The target is a flavodoxin from Eubacteriales, a member of a family of small electron-carrying proteins. The site spans a helix near its C-terminus, a neighbouring strand and nearby loops. Every structure and binding outcome here is a computational prediction, not a laboratory measurement.

Target sequence: MSKTILVLTGSPRQGGNSDLMAEAFIQGAQSQGHRILRFDAGRKKVTGCVACKTCFSTGHPCSYQDDFEEFASCLRQADTLAIFTPLYWFSFPAQVKAAIDRMYSFFCSGTKLPVKESFMVICCELPDPSACDGAVTTYHKIADIMKWEDRGHIVVPGVGEPGDVLRTPAVDGMRRIGEAI

Starting antibody Fv: VH: DVQLQESGPSLVKPSQTLSLTCSVTGDSIDRGYWSWIRKFPGNRLEYMGYVISDGRSYYNPSLKSRISITRDTSKNQYYLDLNSVTTEDTATYYCANEDLDYWGQGTLVTVSA VL: DIVLTQSPATLSVTPGNSVSLSCRASQSVQVLLHWYQQKSHESPRLLIKYASELESGIPSRFRGRGRGTRFRLSINSVETEDFGMYFCQQDASMPYTFGGGTKLEIK

Predicted complex (target, then binder):
């Protein structure tokens, strides 16, 4: 059955390790006829939520206009949210977190998103996968409160330089996850 | 056809370093990732780590302070060094390719005084 | 670490009958779960990759299914060459881990 999959990426640069994993997943998913929407948060202008409580007051998800409008549009179309991000300071990159924070507008408005399932892939330079525990816990709590079917997480440690992930099993694994989604 | 063959000592004394060689034919180790796995008495398998084409390695955290996996692309070989062994390191040691679909024959290493 | 729990530990079966082995993961591995056979004095042999994809050269009586945390390996009409150890393995998260194994033996 064909799905619309929103791929949220966190890398600030094209060609980073998490980007390469996202591209492999996309290739696998597209080979099975799924529709891909992509939001590269690390290269977008998304500010954090300022708790102004004016969500939808202008007819838009947020009264502050920036690239969150694009992310919100993608969320309203997606069946699946797939997050591909590096680890920055033991958590998500700021831009990924900002995009996620702005989803509060949908809680405020009672808007039901079509997203039914999610998963996260996170990579880090540190060789110990427990470096990602904070981000992993946060992701699972978000999926839980959103009532998404949580397809789990994958941690890819020990990848510091752009392209390192190409020489690990992770890229083939991402393609196969995409083919199986 | 990819073939892997382990070589090295079958007996190592406690506190010494266990050193093994994996010789690879039918593929080049300058691509992909190359693994070591061991099987303990009682059939428990443990993934030990890998080395990738540029010489960087990943190690199972349980072994991190004691393990080194290296390679020599000119010989098409990669190596396992496990330091400060105890009798609990007695196992059959396997080398394997990235997908774990080609394995060496395995070499039993006994750690005994 | 992701713990893979296999059950039963031992299966005794008469050739010609069918069996099913289970592997449970302590957290989701999606479809990144693989099955191996190991006979006495041999190296592990990959049977099924990505939960359900039969490896080239493996008889069609072997079948895998599952995703997430629950996986099964079925052998329809067991043959004498099928006796040995069976392991599941995940490569979703480092360190990669193996299940404790199921021994398939003649009844």
């Amino acid at each position: 059955m064909s799905k619309t999959i929103l791929v949220l990426t966190g890398s600030p640069r094209q060609g980073g390790n998490s980007d390469l994993m996202a591209e492999a997943f996309i290739q696998g998913a597209q080979s099975q006829g799924h529709r891909i929407l992509r939001f590269d948060a690390g290269r977008k202008k998304v500010t954090g939520c300022v708790a102004c409580k004016t969500c939808f007051s202008t007819g838009h998800p947020c009264s502050y206009q920036d690239d969150f409008e694009e992310f919100a549009s993608c969320l309203r179309q997606a069946d699946t949210l797939a997050i591909f991000t590096p680890l920055y300071w033991f958590s998500f990159p700021a831009q990924v977190k900002a995009a996620i924070d702005r989803m509060y507008s949908f809680f405020c408005s009672g808007t039901k998103l079509p997203v039914k399932e999610s998963f996260m892939v996170i990579c880090c330079e540190l060789p110990d996968p427990s470096a990602c525990d904070g981000a992993v816990t946060t992701y699972h709590k978000i999926a839980d409160i959103m009532k998404w079917e949580d397809r789990g997480h994958i941690v890819v440690p020990g990848v510091g330089e752009p392209g390192d992930v190409l020489r690990t099993p992770a890229v083939d694994g991402m393609r196969r996850i995409g083919e199986a989604i | 056809d990819v073939q892997l063959q382990e070589s090295g000592p079958s007996l190592v004394k406690p506190s010494q370093t266990l050193s093994l060689t994996c010789s690879v034919t039918g593929d080049s180790i300058d691509r992909g990732y190359w693994s070591w796995i061991r099987k303990f008495p009682g059939n428990r398998l443990e993934y030990m780590g890998y080395v990738i084409s540029d010489g960087r390695s990943y190690y199972n955290p349980s072994l991190k302070s004691r393990i080194s996996i290296t390679r020599d692309t000119s010989k098409n070989q990669y190596y396992l060094d496990l330091n400060s062994v105890t009798t609990e390191d007695t196992a059959t040691y396997y080398c394997a390719n990235e997908d774990l679909d080609y394995w060496g024959q395995g070499t039993l290493v006994t750690v005994s005084a | 670490d992701i713990v893979l729990t296999q059950s039963p530990a031992t299966l005794s079966v008469t050739p010609g009958n069918s069996v099913s082995l289970s592997c449970r993961a302590s957290q989701s591995v999606q479809v990144l779960l693989h099955w191996y056979q190991q006979k006495s004095h041999e190296s592990p042999r990959l049977l099924i990759k990505y939960a359900s994809e039969l490896e080239s050269g493996i008889p069609s009586r072997f079948r895998g299914r599952g995703r997430g945390t629950r996986f099964r390996l079925s052998i329809n009409s067991v043959e004498t060459e099928d006796f040995g150890m069976y392991f599941c393995q995940q490569d979703a998260s480092m360190p990669y881990t193996f299940g404790g194994g199921t021994k398939l033996e003649i009844k």

H: and L: mark the antibody's heavy and light chains, numbered sequentially; unprefixed residues belong to the target. Each variant is built on, and compared with, the working design, the best so far.

## Variant 1

L:Gln27 hydrogen-bonds to His153, while L:Tyr96 grazes Pro169. Do L:Q27G and L:Y96D weaken predicted binding?

Result: No, it looks unaffected, and the working design stays. Neither replacement holds a steady contact. The antibody shifts, and new heavy-chain bonds to the Glu125 and Pro127 backbone may compensate.

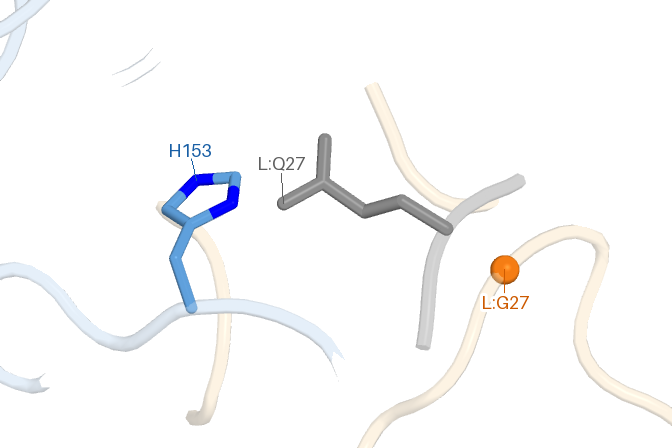
L:Q27G beside His153, with the old side chain gray, the new one orange and target residues blue. Here and below, any dashes link polar atoms that lie close in one sampled model; the text follows the consensus of the predictions, so the two can differ.

## Variant 2

L:Glu53 forms a salt bridge with Arg176. True or false: with L:E53T and L:Y96K, which replaces the tyrosine near Pro169, predicted binding falls.

Result: True, it is modelled to bind less well. The threonine hydrogen-bonds to and rests against Arg176, but the lysine finds no partner. The pose shifts, breaking H:Asp54's salt bridge with Arg167. Neither mutation can be blamed alone.

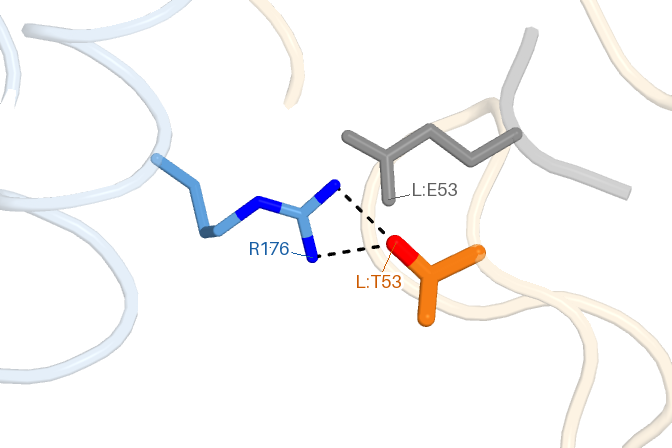
L:E53T beside Arg176.

## Variant 3

L:Gln30 lies against Ile177, and L:Val31 against Ala180. Should we expect L:Q30M with L:V31H to bind worse?

Result: Yes, worse is the prediction. Methionine reaches Phe119, His153, Ile154 and Ile177, while histidine keeps the Ala180 contact. However, the pose shifts and H:Tyr33 leaves Arg167 and Pro169. Extra local packing need not improve the whole interface.

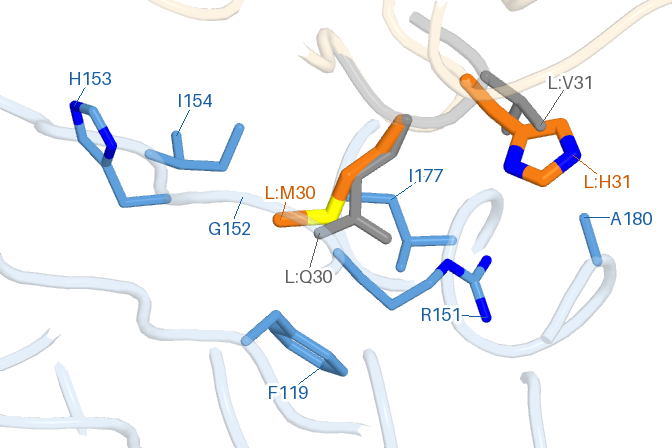
L:Q30M and L:V31H near Phe119, His153, Ile154, Ile177 and Ala180.

## Variant 4

H:Ser53 brushes Arg167; L:Tyr50 hydrogen-bonds to Asp172 and leans on Arg176. Do H:S53T and L:Y50M weaken predicted binding?

Result: Yes, they do. Threonine still only brushes Arg167. Methionine keeps the Arg176 contact but lacks a hydroxyl for Asp172, a plausible cost. Heavy-chain salt bridges to Asp164 and Arg167 also break as the antibody moves.

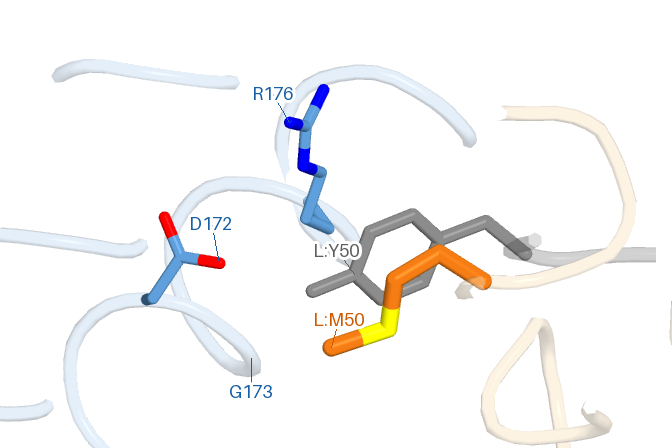
L:Y50M near Asp172, Gly173 and Arg176.

## Variant 5

H:Tyr33 covers Arg167, Thr168 and Pro169, whereas L:Ala92 just reaches Ile154 and Val155. True or false: H:Y33H with L:A92R lowers predicted binding.

Result: True, and by a lot. Histidine only skims Pro157 and Gly158. Arginine bonds to the His153 backbone and meets Ile154, but its bulk may force the accompanying shift, which breaks the salt bridges to Asp164 and Arg167.

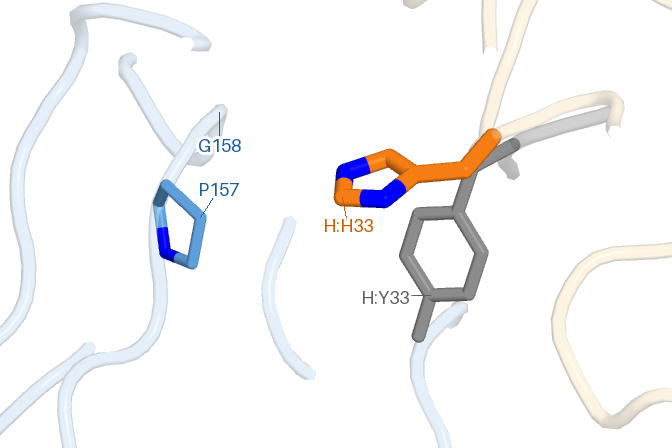
H:Y33H near Pro157 and Gly158, with the old binder overlaid on the new pose.

## Variant 6

H:Y33S replaces that same ring on Arg167, Thr168 and Pro169, and L:Y96N replaces the tyrosine grazing Pro169. Should we expect worse binding?

Result: Yes, it is predicted to be weaker. Serine scarcely reaches Pro169, and asparagine makes no steady contact. H:Glu98 now meets the proline, but perhaps cannot substitute for both rings in this pose.

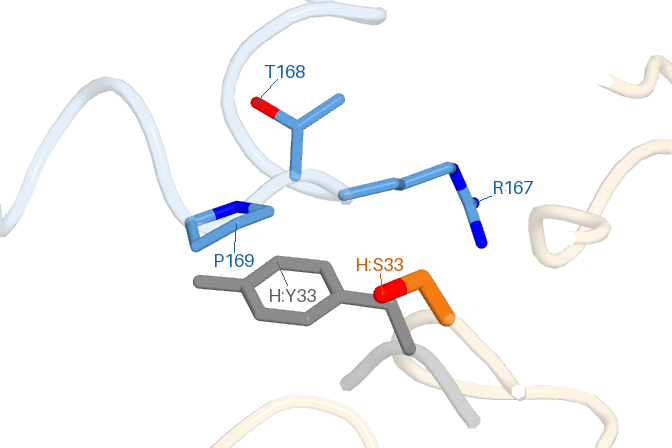
H:Y33S near Arg167, Thr168 and Pro169.

## Variant 7

Neither H:Glu98 nor L:Asp91 steadily touches the target. Do H:E98A and L:D91T weaken predicted binding?

Result: No, they strengthen it, and both enter the working design. Alanine lightly touches Arg167, Thr168 and Pro169; threonine makes no steady contact. In a shifted pose, H:Tyr33 bonds to the Pro157 backbone and H:Arg31 rests against Arg167 despite their like charges. Removing acidic groups may ease the approach to this acidic target's surface.

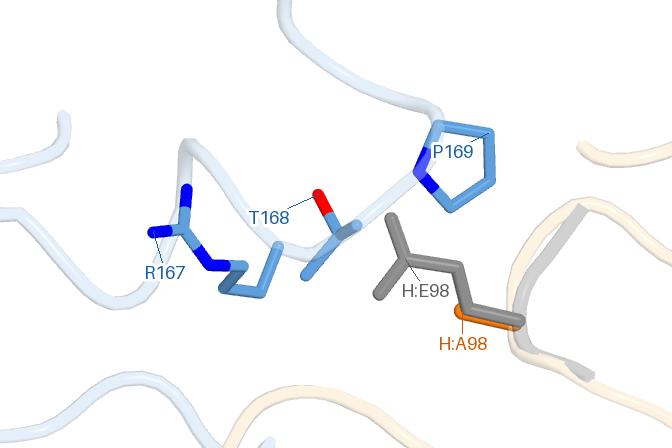
H:E98A near Arg167, Thr168 and Pro169, with the old binder overlaid on the new pose.

## Variant 8

H:Ala98 skims Arg167 through Pro169. L:Tyr50 now bonds to the Pro169 backbone and covers Asp172, Gly173 and Arg176. True or false: H:A98G with L:Y50A reduces predicted binding.

Result: True. Glycine loses touch, the new alanine keeps only Arg176, and the pose shifts. Together with variant 4, this suggests the helix suits tyrosine's broad ring and hydroxyl, though neither variant isolates it.

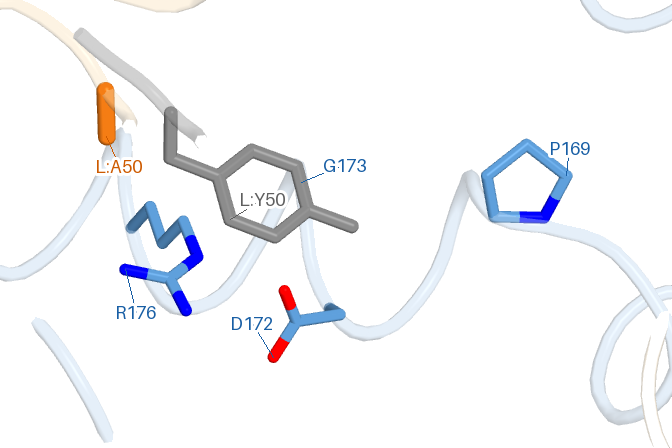
L:Y50A near Pro169, Asp172, Gly173 and Arg176.

## Variant 9

H:Ile52 sits against Gly158, while L:Ser93 has no steady partner. Should we expect H:I52N with L:S93N to bind worse?

Result: No, it should bind better, and both mutations are carried forward. H:Asn52 loses the Gly158 contact, but L:Asn93 hydrogen-bonds to the backbone of His153 and Val155. An amide can both donate and accept hydrogen bonds, which suits an exposed strand and may explain the gain.

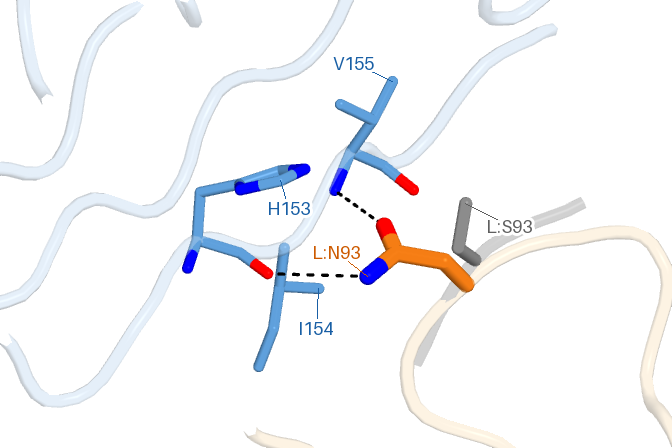
L:S93N beside His153, Ile154 and Val155.

## Variant 10

H:Arg56 grazes Gly158, and L:Asn93 holds the His153 and Val155 backbone. Do H:R56K and L:N93Y weaken predicted binding?

Result: Yes, greatly. Lysine makes no steady contact. Tyrosine settles against Pro129 and Val155 but gives up the backbone bonds, probably the larger loss.

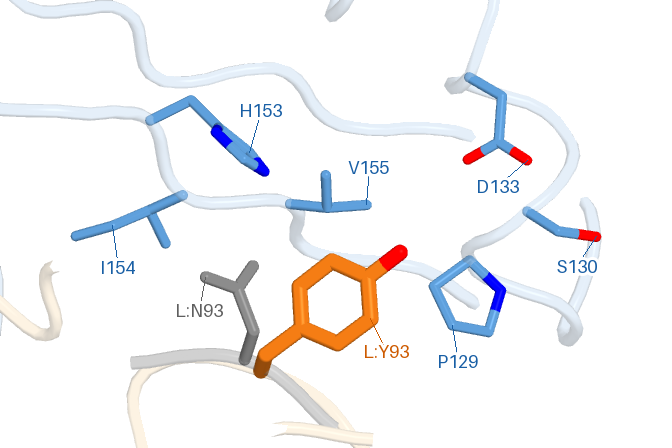
L:N93Y near Pro129, His153 and Val155.

## Variant 11

H:Asp54 now has no steady partner, and H:Arg56 is only just touching Gly158. True or false: H:D54W with H:R56T lowers predicted binding.

Result: False; it is modelled to bind about as well, and the working design stays. Tryptophan lies against Glu161 and Asp164, hydrogen-bonding to the latter, while threonine meets Pro127. These added contacts don't explain the unchanged outcome.

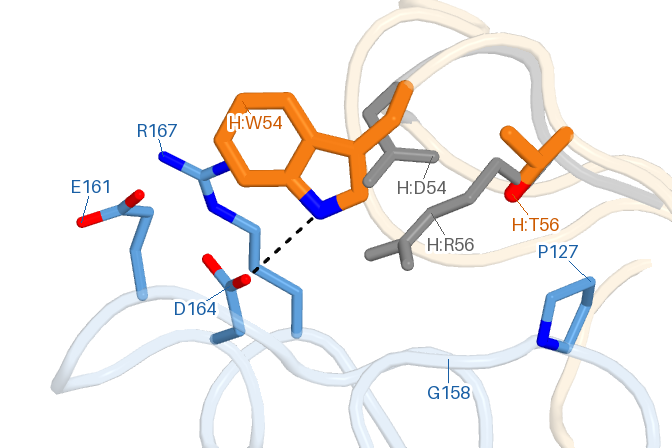
H:D54W and H:R56T near Pro127, Glu161 and Asp164, with the old binder overlaid on the new pose.

## Variant 12

H:Tyr33 now rests on Thr168, while L:Val29 makes no steady contact. Should we expect H:Y33N with L:V29I to bind worse?

Result: No, about the same, so neither is kept. Neither replacement steadily touches the target, though L:Ser28 gains packing against Arg151. The tyrosine may matter less here than in the starting pose.

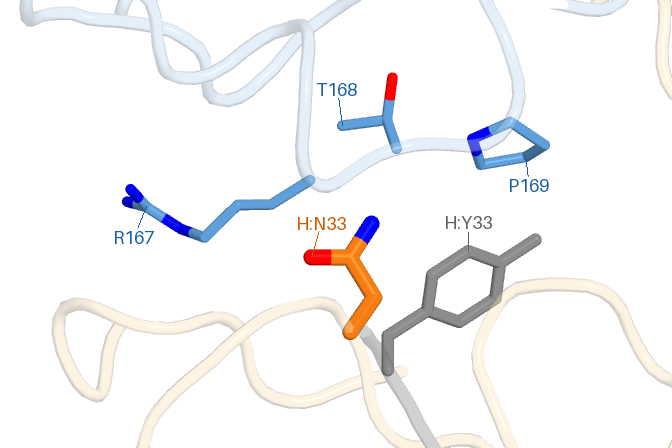
H:Y33N near Arg167, Thr168 and Pro169.

## Variant 13

L:Glu53 still pairs with Arg176, and L:Thr91 has no steady partner. Do L:E53T and L:T91D, which restores the original aspartate, weaken predicted binding?

Result: No, they strengthen it, and both are kept. Threonine hydrogen-bonds to and lies against Arg176; aspartate brushes Pro169. Elsewhere, H:Asp27 forms a salt bridge with Arg167 and H:Asn52 bonds to the Gly158 backbone. L:E53T also appeared in the weaker variant 2, so its value probably depends on accompanying mutations.

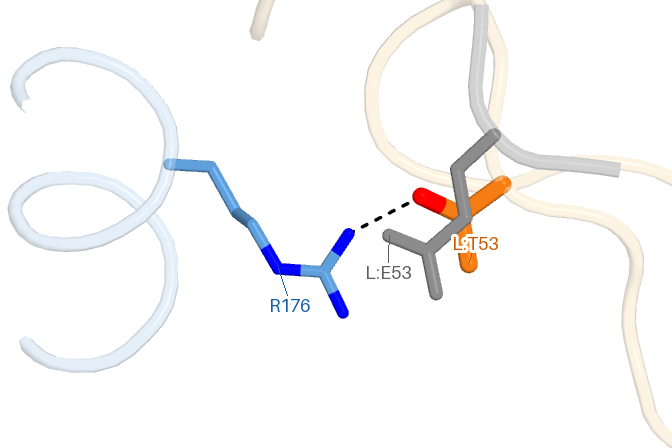
L:E53T beside Arg176.

## Variant 14

H:Tyr50 bonds to the Pro127 backbone, and H:Arg56 now grips Glu125 by a salt bridge and a backbone bond; both lean on Pro127. True or false: H:Y50S with H:R56N reduces predicted binding.

Result: True. Neither shorter side chain holds the loop, and the H:Asp27 and H:Arg31 contacts with Arg167 disappear too. Reach probably matters in this pose.

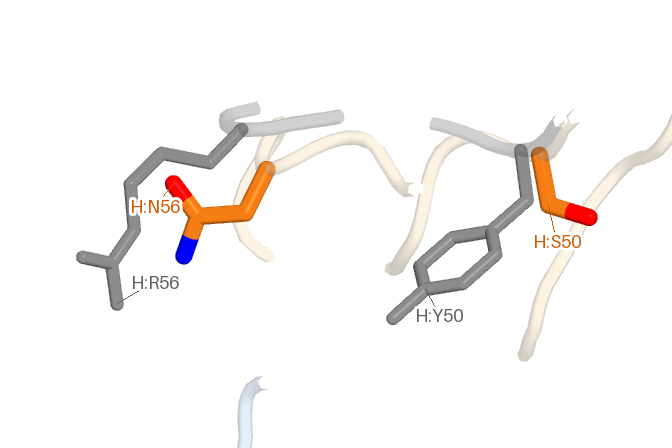
H:R56N and H:Y50S, with the old binder overlaid on the new pose and no target residue close enough to draw.

## What this target wants

The best design is variant 13, carrying H:I52N, H:E98A, L:E53T and L:S93N. It is predicted to bind far better than the start, with a confidently modelled interface.

Final sequence: VH: DVQLQESGPSLVKPSQTLSLTCSVTGDSIDRGYWSWIRKFPGNRLEYMGYVNSDGRSYYNPSLKSRISITRDTSKNQYYLDLNSVTTEDTATYYCANADLDYWGQGTLVTVSA VL: DIVLTQSPATLSVTPGNSVSLSCRASQSVQVLLHWYQQKSHESPRLLIKYASTLESGIPSRFRGRGRGTRFRLSINSVETEDFGMYFCQQDANMPYTFGGGTKLEIK

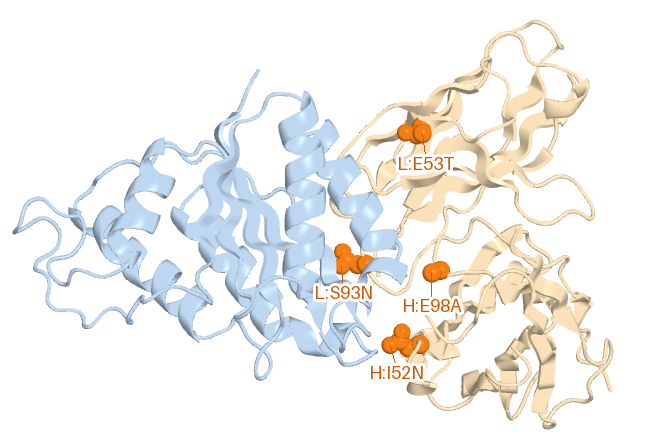
The final complex, with the target pale blue, the binder pale orange and side chains that differ from the start as orange spheres.

Mutations came in pairs, so individual preferences remain inferences. The predictions favor an amide at L:93 for the His153 and Val155 backbone, and tyrosine at L:50 across Asp172, Gly173 and Arg176, with threonine at L:53 nearby. L:Gln30, L:Val31 and L:Leu32 supply packing around Ile177.

On the heavy chain, they favor small, uncharged alanine at H:98, with tyrosine at H:50 and arginine at H:56 to reach Pro127 and Glu125. H:Asn52 bonds to Gly158, and H:Asp27 pairs with Arg167. H:Tyr33 covers Thr168 and Pro169, although its importance appears to depend on the pose.

The predictions argue against bulky replacements at L:92 and L:93, stripping the ring from either chain's Tyr50, and trading backbone hydrogen bonds for packing alone.